The starting design is a 73-residue minibinder, two helices joined by a long loop, set against an NTPase from Methanoregulaceae. The loop runs along a target strand, the first helix lies across the neighboring helices, and the end of the second helix rests at the edge of the site.

Target sequence: MDPAESGMNILITGAPGCGKTTLIENVARELAGVPLAGFVTREIRDAGERSGFALVSFCGRKGILAHVSMKSHWRVGKFGVDVPGFEAFLQELRLADARLVIIDEIGKMECLSPLFRMRVTEVLDGPWVLLATIALRGTPFIEVVKARRDVEVFLLDRRNQEKVAGDVTLKVRGALGITGRGS

Starting binder sequence: SIQKIIIKIIVFLLFSAWDLKNELKYKARVENGDPDESVDPDDDSPLPPETRKIFKTIFKVLGALLKKMIRLQ

A model of the two together, with the target as the first chain:
Amino acid sequence: MDPAESGMNILITGAPGCGKTTLIENVARELAGVPLAGFVTREIRDAGERSGFALVSFCGRKGILAHVSMKSHWRVGKFGVDVPGFEAFLQELRLADARLVIIDEIGKMECLSPLFRMRVTEVLDGPWVLLATIALRGTPFIEVVKARRDVEVFLLDRRNQEKVAGDVTLKVRGALGITGRGS
Amino acid sequence: SIQKIIIKIIVFLLFSAWDLKNELKYKARVENGDPDESVDPDDDSPLPPETRKIFKTIFKVLGALLKKMIRLQ
């Protein structure tokens, strides 16, 4: 594979709660006919309070990334992070058949996993189109990814959500060779 | 290319240093008999101040080398 022709890498960054997951999900819905792989995260709430984070793959596999009740070698804030469970979840993703890979999020918890860091690097270097959310600040891996010359980073905030969503959708469609047809 | 290889080495060293730092935090909690031995990557308080400074310098130097090597591509 020619490094100058590797897949397109689009990263969405921004403060927590700025709408990164919503943007990713909207783009995924607009591209529903495209073979896609990867995952999104979802909050787990207990009695209205955030108690953890779940994983949902685009093939329907579900997992738990972190939880307040999780006993683990790793902890971020009040959340124990289940790195072995996350790595088992990652091994169920079917990247070989995909054209588009969506990752929500390249974040502090996920980057505790060496397997995740390896898989993100493989996608960044590979033929896939990558659309990912990435933490605004974080681990050395996050900074390494943002420093790459072959990534384009969009900063999402409350004022530019519609423009960024439009720009990102257009770029992803262009990279996939999809023109002009809505939904 | 030689630049891609050097970049990969620098990235490997960054992660090795980060993993080592967190392993030292774990060992410090075990040695102190902490009831919760879990490691928070944002909490370096288990490390002596001089050790924290060494890792901060390592990440600064490796980060600067990485930026330089990327620009040379």
């Amino acid at each position: 594979m020619d490094p100058a022709e590797s897949g397109m890498n689009i990263l969405i960054t921004g403060a927590p709660g700025c709408g990164k997951t919503t943007l990713i999900e909207n783009v995924a819905r607009e591209l529903a006919g495209v073979p896609l792989a990867g995952f999104v995260t979802r909050e787990i709430r207990d009695a209205g309070e955030r108690s953890g984070f779940a994983l949902v793959s685009f093939c329907g596999r579900k997992g738990i990334l972190a939880h307040v009740s999780m006993k683990s070698h790793w902890r971020v804030g009040k959340f124990g992070v289940d790195v072995p469970g996350f790595e088992a979840f990652l091994q169920e993703l079917r990247l070989a058949d995909a054209r588009l890979v969506i990752i929500d999020e390249i974040g502090k918890m996920e980057c505790l996993s060496p397997l995740f860091r390896m898989r993100v690097t493989e996608v960044l270097d590979g033929p896939w189109v990558l659309l990912a959310t990435i933490a605004l600040r974080g681990t050395p891996f996050i900074e390494v990814v943002k420093a790459r010359r072959d990534v384009e980073v969009f900063l999402l905030d409350r004022r530019n959500q519609e423009k960024v969503a439009g720009d990102v959708t257009l770029k992803v469609r262009g990279a996939l060779g999809i023109t002009g047809r809505g939904s | 290319s030689i630049q891609k290889i050097i970049i990969k080495i620098i990235v490997f060293l960054l992660f090795s240093a980060w993993d080592l730092k967190n392993e030292l935090k774990y060992k410090a909690r075990v040695e102190n008999g902490d009831p919760d031995e879990s490691v928070d990557p944002d909490d370096d308080s288990p490390l002596p101040p001089e050790t924290r400074k060494i890792f901060k310098t390592i990440f600064k130097v490796l980060g600067a080398l990485l930026k330089k090597m990327i620009r040379l591509q």

In the first helix, binder V11, F15 and W18 cover a patch formed by target L112, T139, P140, F141 and V144. Binder V39 pairs its backbone with the target strand, while several binder aspartates meet target R75, K108 and R117. All structures and binding changes described here are computed predictions, unconfirmed by measurement.

The first step, F59T, replaces a phenylalanine in the binder's second helix that only grazes target P140. Does it make the association less stable? Yes, the association is predicted to become less stable, and the starting design remains the running best. T59 finds no lasting contact, and the binder loop readjusts: V39 and P41 gain packing on target H73 and W74, while D40 lets go of target R75 and G77. The large ring may support the binder's shape more than its light contact suggests.

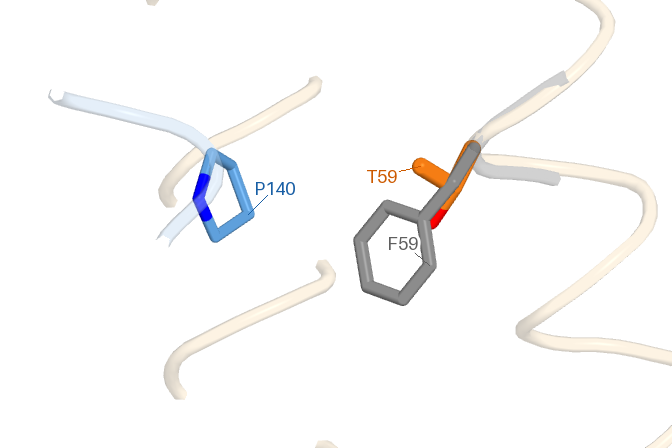
F59T beside target P140, with the old side chain in gray, the new one in orange and the target in blue. Throughout, dashed lines are the polar contacts of just the one model drawn; the text goes by what most predictions agree on, which may be fewer bonds.

E37P changes a binder loop glutamate that has no steady partner on the target. Does it tend to improve or spoil binding? It is predicted to improve it, and E37P is carried forward. P37 merely brushes target S72, and binder D36 loses its salt bridge to target R75. Proline restricts the backbone, so it may hold the loop closer to its bound shape.

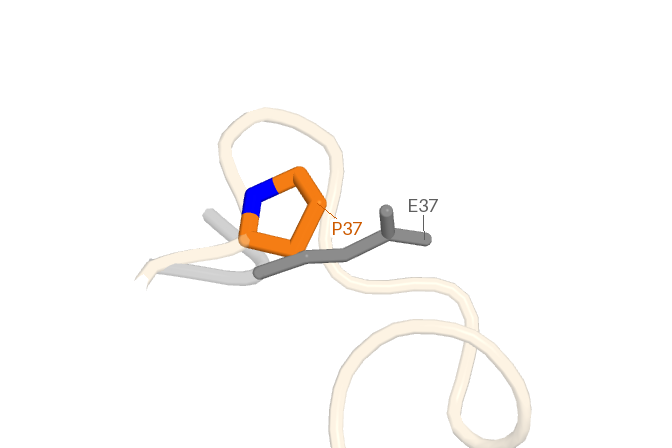
E37P in the binder loop, with no target residue near enough to be drawn.

V11I/F12S/F15N alters the first helix, where V11 rests on target V144, F15 rests on target F141, and F12 makes no regular contact. Does this variant bind less well than the running best? No, it is predicted to bind better, and all three mutations are kept. I11 still meets V144, S12 stays clear of the target, and N15 hydrogen-bonds to target R117. That polar contact is a plausible source of the gain, though the step does not separate the mutations.

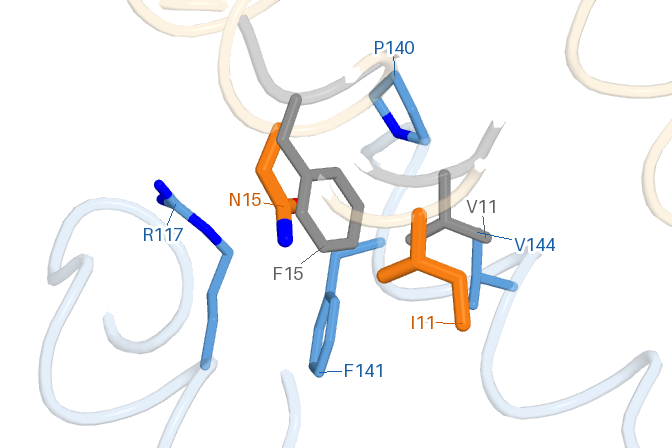
F15N and V11I with target R117, P140, F141 and V144.

L14M/E23M replaces first-helix residues that lightly touch target V144 and H73, respectively. What is the consequence for target engagement? Weaker engagement is predicted, so the pair is dropped. M14 settles against V144, while M23 keeps no contact. The added packing does not explain the loss; giving up a charged, soluble glutamate may contribute.

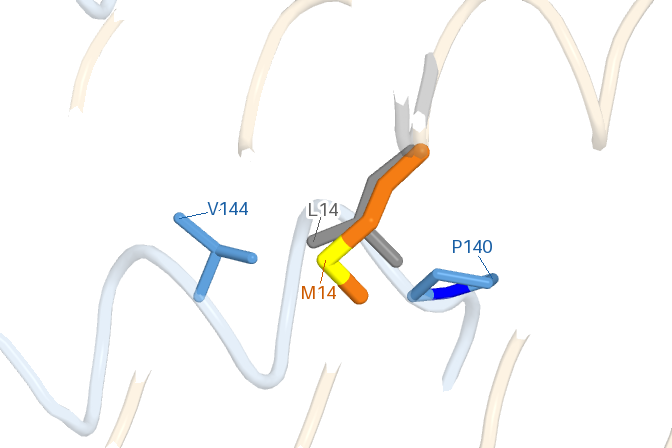
L14M with target P140 and V144.

Y26Q/R71F changes a first-helix tyrosine lying against target H73 and a second-helix arginine that just reaches target R149. Does it make the association less stable? Yes, computed stability falls, and the running best stands. Q26 still lies against H73, and F71 still skims R149. Glutamine may cover the histidine ring less well than tyrosine, but the contacts give no clear cause.

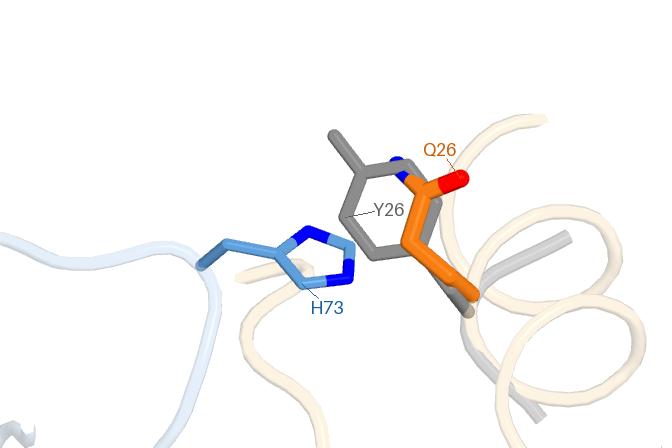
Y26Q beside target H73.

D40P/D42E falls in the binder loop. D40 leans on target R75 and hydrogen-bonds to the backbone of target G77, while D42 forms a salt bridge with target K108. Does the pair improve or spoil binding? It is predicted to spoil it badly and is discarded. No reliable bound arrangement emerges, so new contacts cannot be assigned. Proline cannot reproduce the side-chain hydrogen bonding of aspartate and may distort the loop, although the longer E42 could also matter.

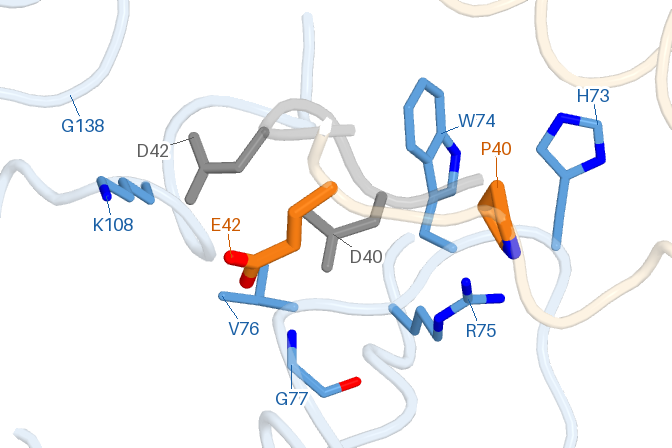
D40P and D42E laid onto the earlier design's pose, with target residues including R75, G77 and K108.

N22K/P41A replaces a first-helix asparagine resting on target W74 and a loop proline nestled against target V76 and L112. Does this variant bind less well than the running best? Yes, far less well in the prediction. K22 reaches W74 and L112 but brings its positive charge near target R117. A41 makes a backbone hydrogen bond with target R75 and loses the proline's packing. Charge repulsion and lost nonpolar contact are both plausible costs.

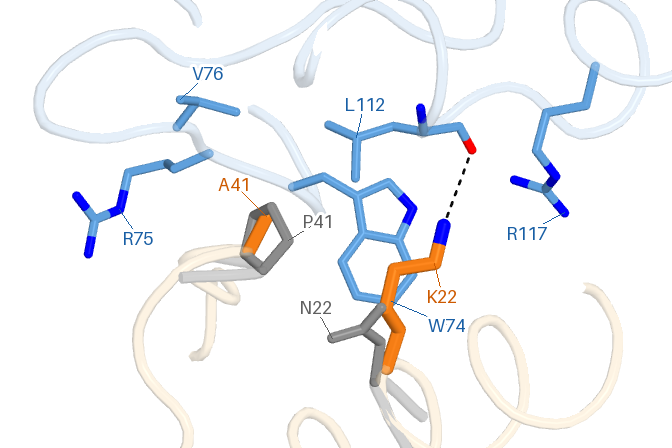
P41A and N22K with target W74, R75, V76, L112 and R117.

D19H changes the first-helix aspartate that forms a salt bridge with target R117. What should happen to engagement? It is predicted to become much weaker, so D19 stays. H19 lies against target P114 and R117 and hydrogen-bonds to the arginine, while binder P41 slips off target L112. Histidine is mostly neutral, so this single mutation suggests that a hydrogen bond and extra packing cannot replace the negative charge.

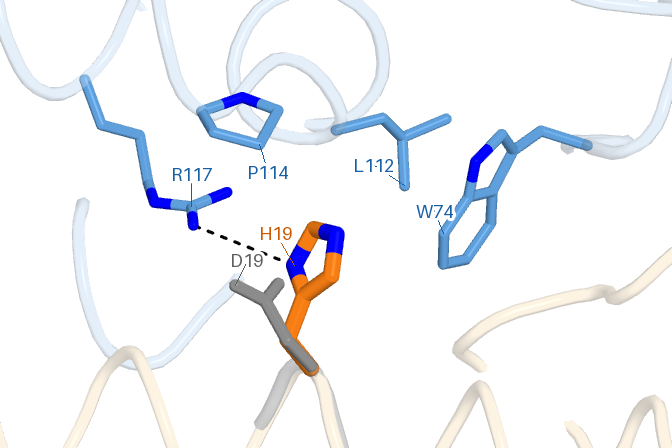
D19H with target W74, L112, P114 and R117.

D36I replaces a loop aspartate that now only skims target R75. Does it make the association less stable? Yes, the modelled association is less stable, and the mutation is set aside. I36 scarcely reaches target K71. A nonpolar side chain with little to bury against probably suits these basic surroundings less well than an acid does.

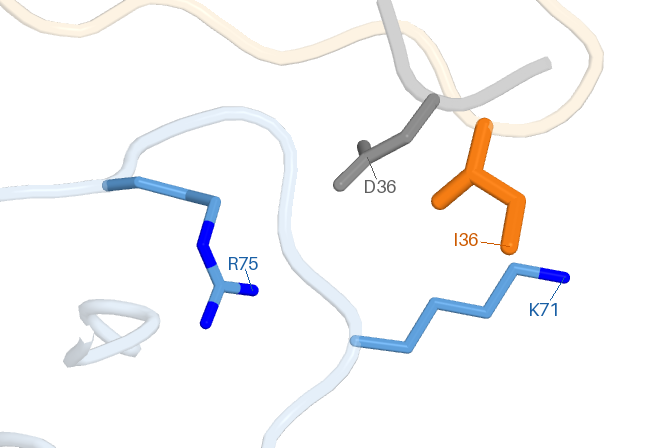
D36I near target K71 and R75.

V39M/D40T/D43E changes the middle of the binder loop. V39 pairs its backbone with target H73 and R75 and rests on target W74; D40 holds target R75 and G77; D43 grazes R75. Does the combination improve or spoil binding? Predicted binding suffers greatly, and the running best is unchanged. The binder shifts, leaving M39 against target S69 and K71, T40 with a backbone hydrogen bond to R75, and E43 without a partner. Binder S38 loses its hydrogen bond to R75, and P41 leaves target V76 and L112. The loop seems to lose its alignment with the strand, though no single mutation can be blamed.

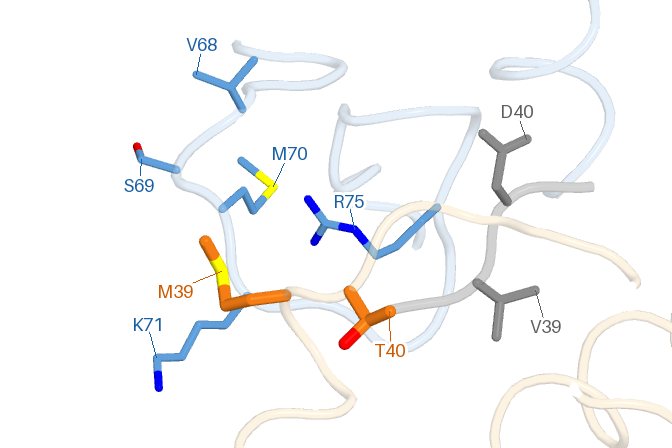
V39M and D40T, with the old binder laid onto the new pose, near target S69, K71 and R75.

N22V/K67V changes the binder asparagine on target W74 and a second-helix lysine with no lasting target contact. Does this variant bind less well than the running best? Yes, it is expected to bind much less well. V22 hardly reaches W74, and V67 stays off the target. Binder V39 also loses W74, and binder W18 loses target L112. A branched valine may fit this junction poorly, though an effect of K67V cannot be excluded.

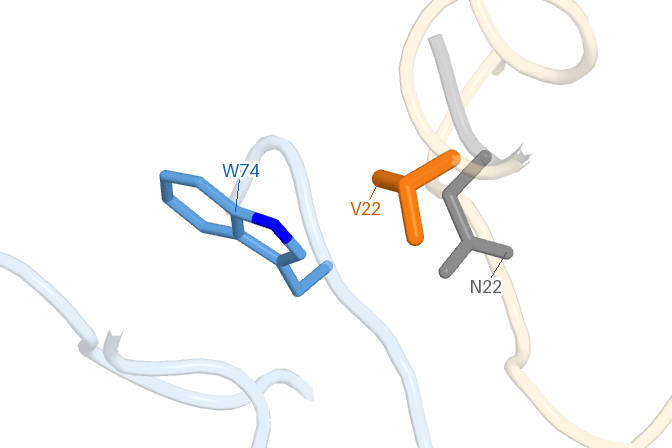
N22V beside target W74.

G63M adds a side chain in the second helix, where glycine makes no steady contact. What follows for engagement? Stronger engagement is predicted, and G63M joins the running best. M63 lies against target E143, although binder W18 loses its packing on target L112. Methionine probably fills empty space at the interface, and it also favors a helix more than glycine does.

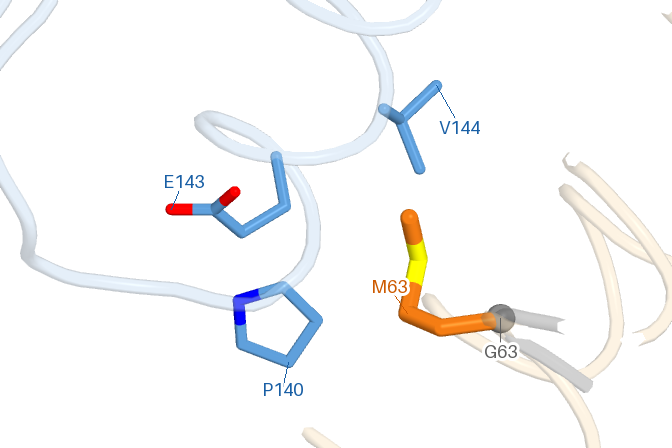
G63M with target P140, E143 and V144.

N22A/D40S shortens the binder side chain on target W74 and the one at target R75 and G77. Does it make the association less stable? Yes, predicted stability drops sharply, and neither mutation is kept. A22 still meets W74, but S40 only brushes R75 and lacks the hydrogen bond to G77. The contacts point toward the lost aspartate, without clearing N22A.

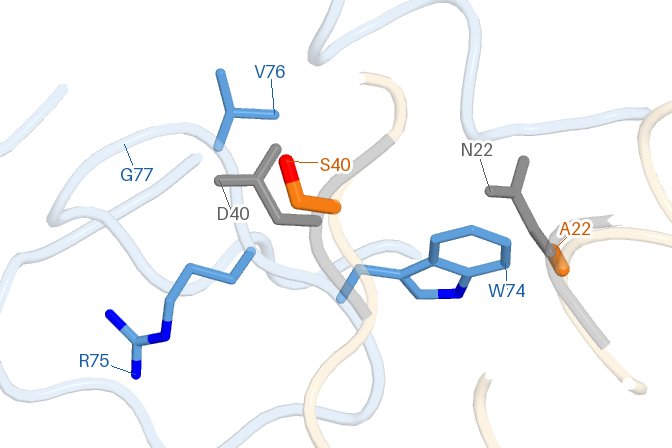
D40S and N22A with target W74, R75, V76 and G77.

P41D puts an acid in place of the loop proline that sits on target V76 and L112. Does it tend to improve or spoil binding? It is predicted to spoil it severely, so P41 stays. D41 keeps L112 and gains a backbone hydrogen bond with target R75, but loses V76. Alanine gains the same bond in N22K/P41A, which suggests that this bond is a poor trade for proline's rigid, nonpolar ring.

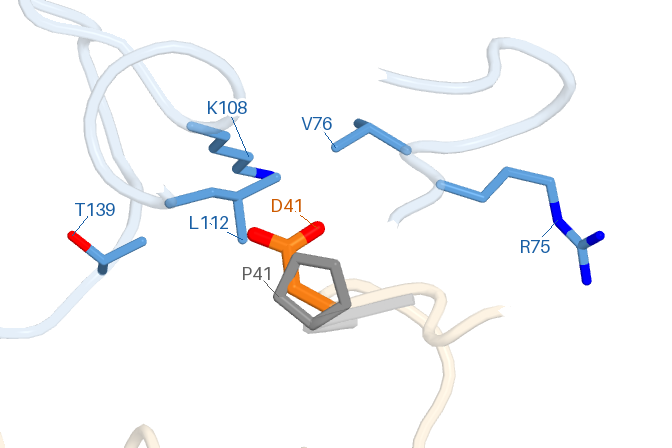
P41D with target R75, V76, K108, L112 and T139.

D40E/R71K keeps both binder charges, changing the aspartate at target R75 and G77 and the arginine that grazes target R149. Does this variant bind less well than the running best? No, it is predicted to bind about as well, and the running best stays as it is. E40 moves its packing to target V76 but preserves the hydrogen bond to G77, while K71 has no steady partner. An acid that reaches G77 may be what position 40 needs.

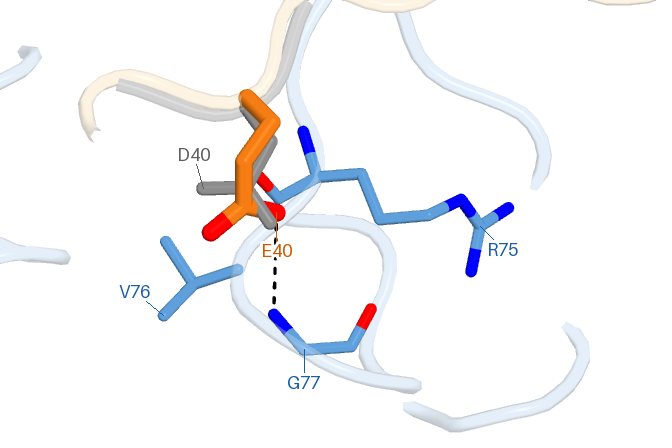
D40E with target R75, V76 and G77.

I11V/I70N restores the original valine where binder I11 meets target V144, and replaces a second-helix isoleucine lying against target A147 and R149. What is the consequence for engagement? It is predicted to strengthen, and both mutations are kept. V11 still rests on V144, and N70 hydrogen-bonds to the backbone of A147. The gain comes even though binder R29 approaches the like charge of target R75. A polar residue may suit this target helix end better, but I70N is not tested alone.

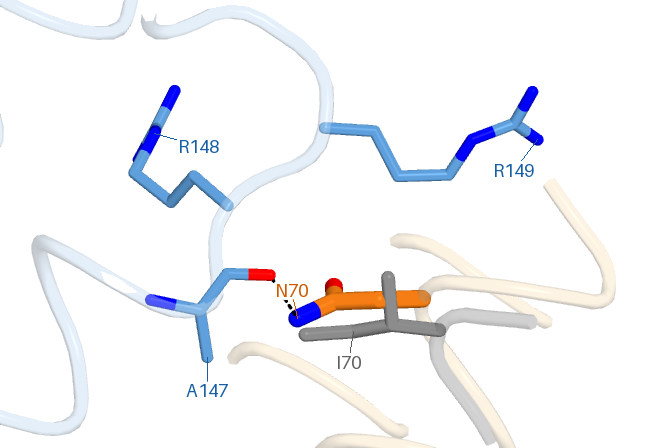
I70N with target A147, R148 and R149.

This design is the best overall and is predicted to bind far better than the start, with a confidently modelled interface. It carries F12S/F15N/E37P/G63M/I70N.

Final binder sequence: SIQKIIIKIIVSLLNSAWDLKNELKYKARVENGDPDPSVDPDDDSPLPPETRKIFKTIFKVLMALLKKMNRLQ

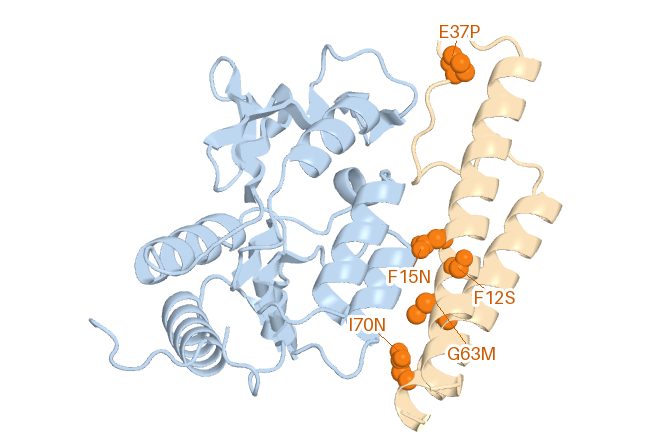
The final complex, with the target in pale blue, the binder in pale orange and side chains that differ from the start as orange spheres.

The predictions favor a binder that meets this target's basic residues with acidic and polar side chains. In the first helix, that means D19 and probably N15 at target R117, with N22 on target W74, W18 on the patch around target L112 and P140, and valine or isoleucine at 11 on target V144. In the loop, they favor proline at 37, V39 paired with the target strand, an acid at 40 reaching target G77, P41 on target V76 and L112, and D42 at target K108. In the second helix, they favor bulky F59 and M63 over target P140 and E143, and probably a hydrogen-bonding residue at 70.

Single mutations argue against removing the charge at binder position 19, putting an acid at 41, making 36 nonpolar or shrinking 59. Combined mutations suggest, less directly, avoiding a positive charge near target R117, replacements for binder N22, and changes that pull the loop away from the target strand.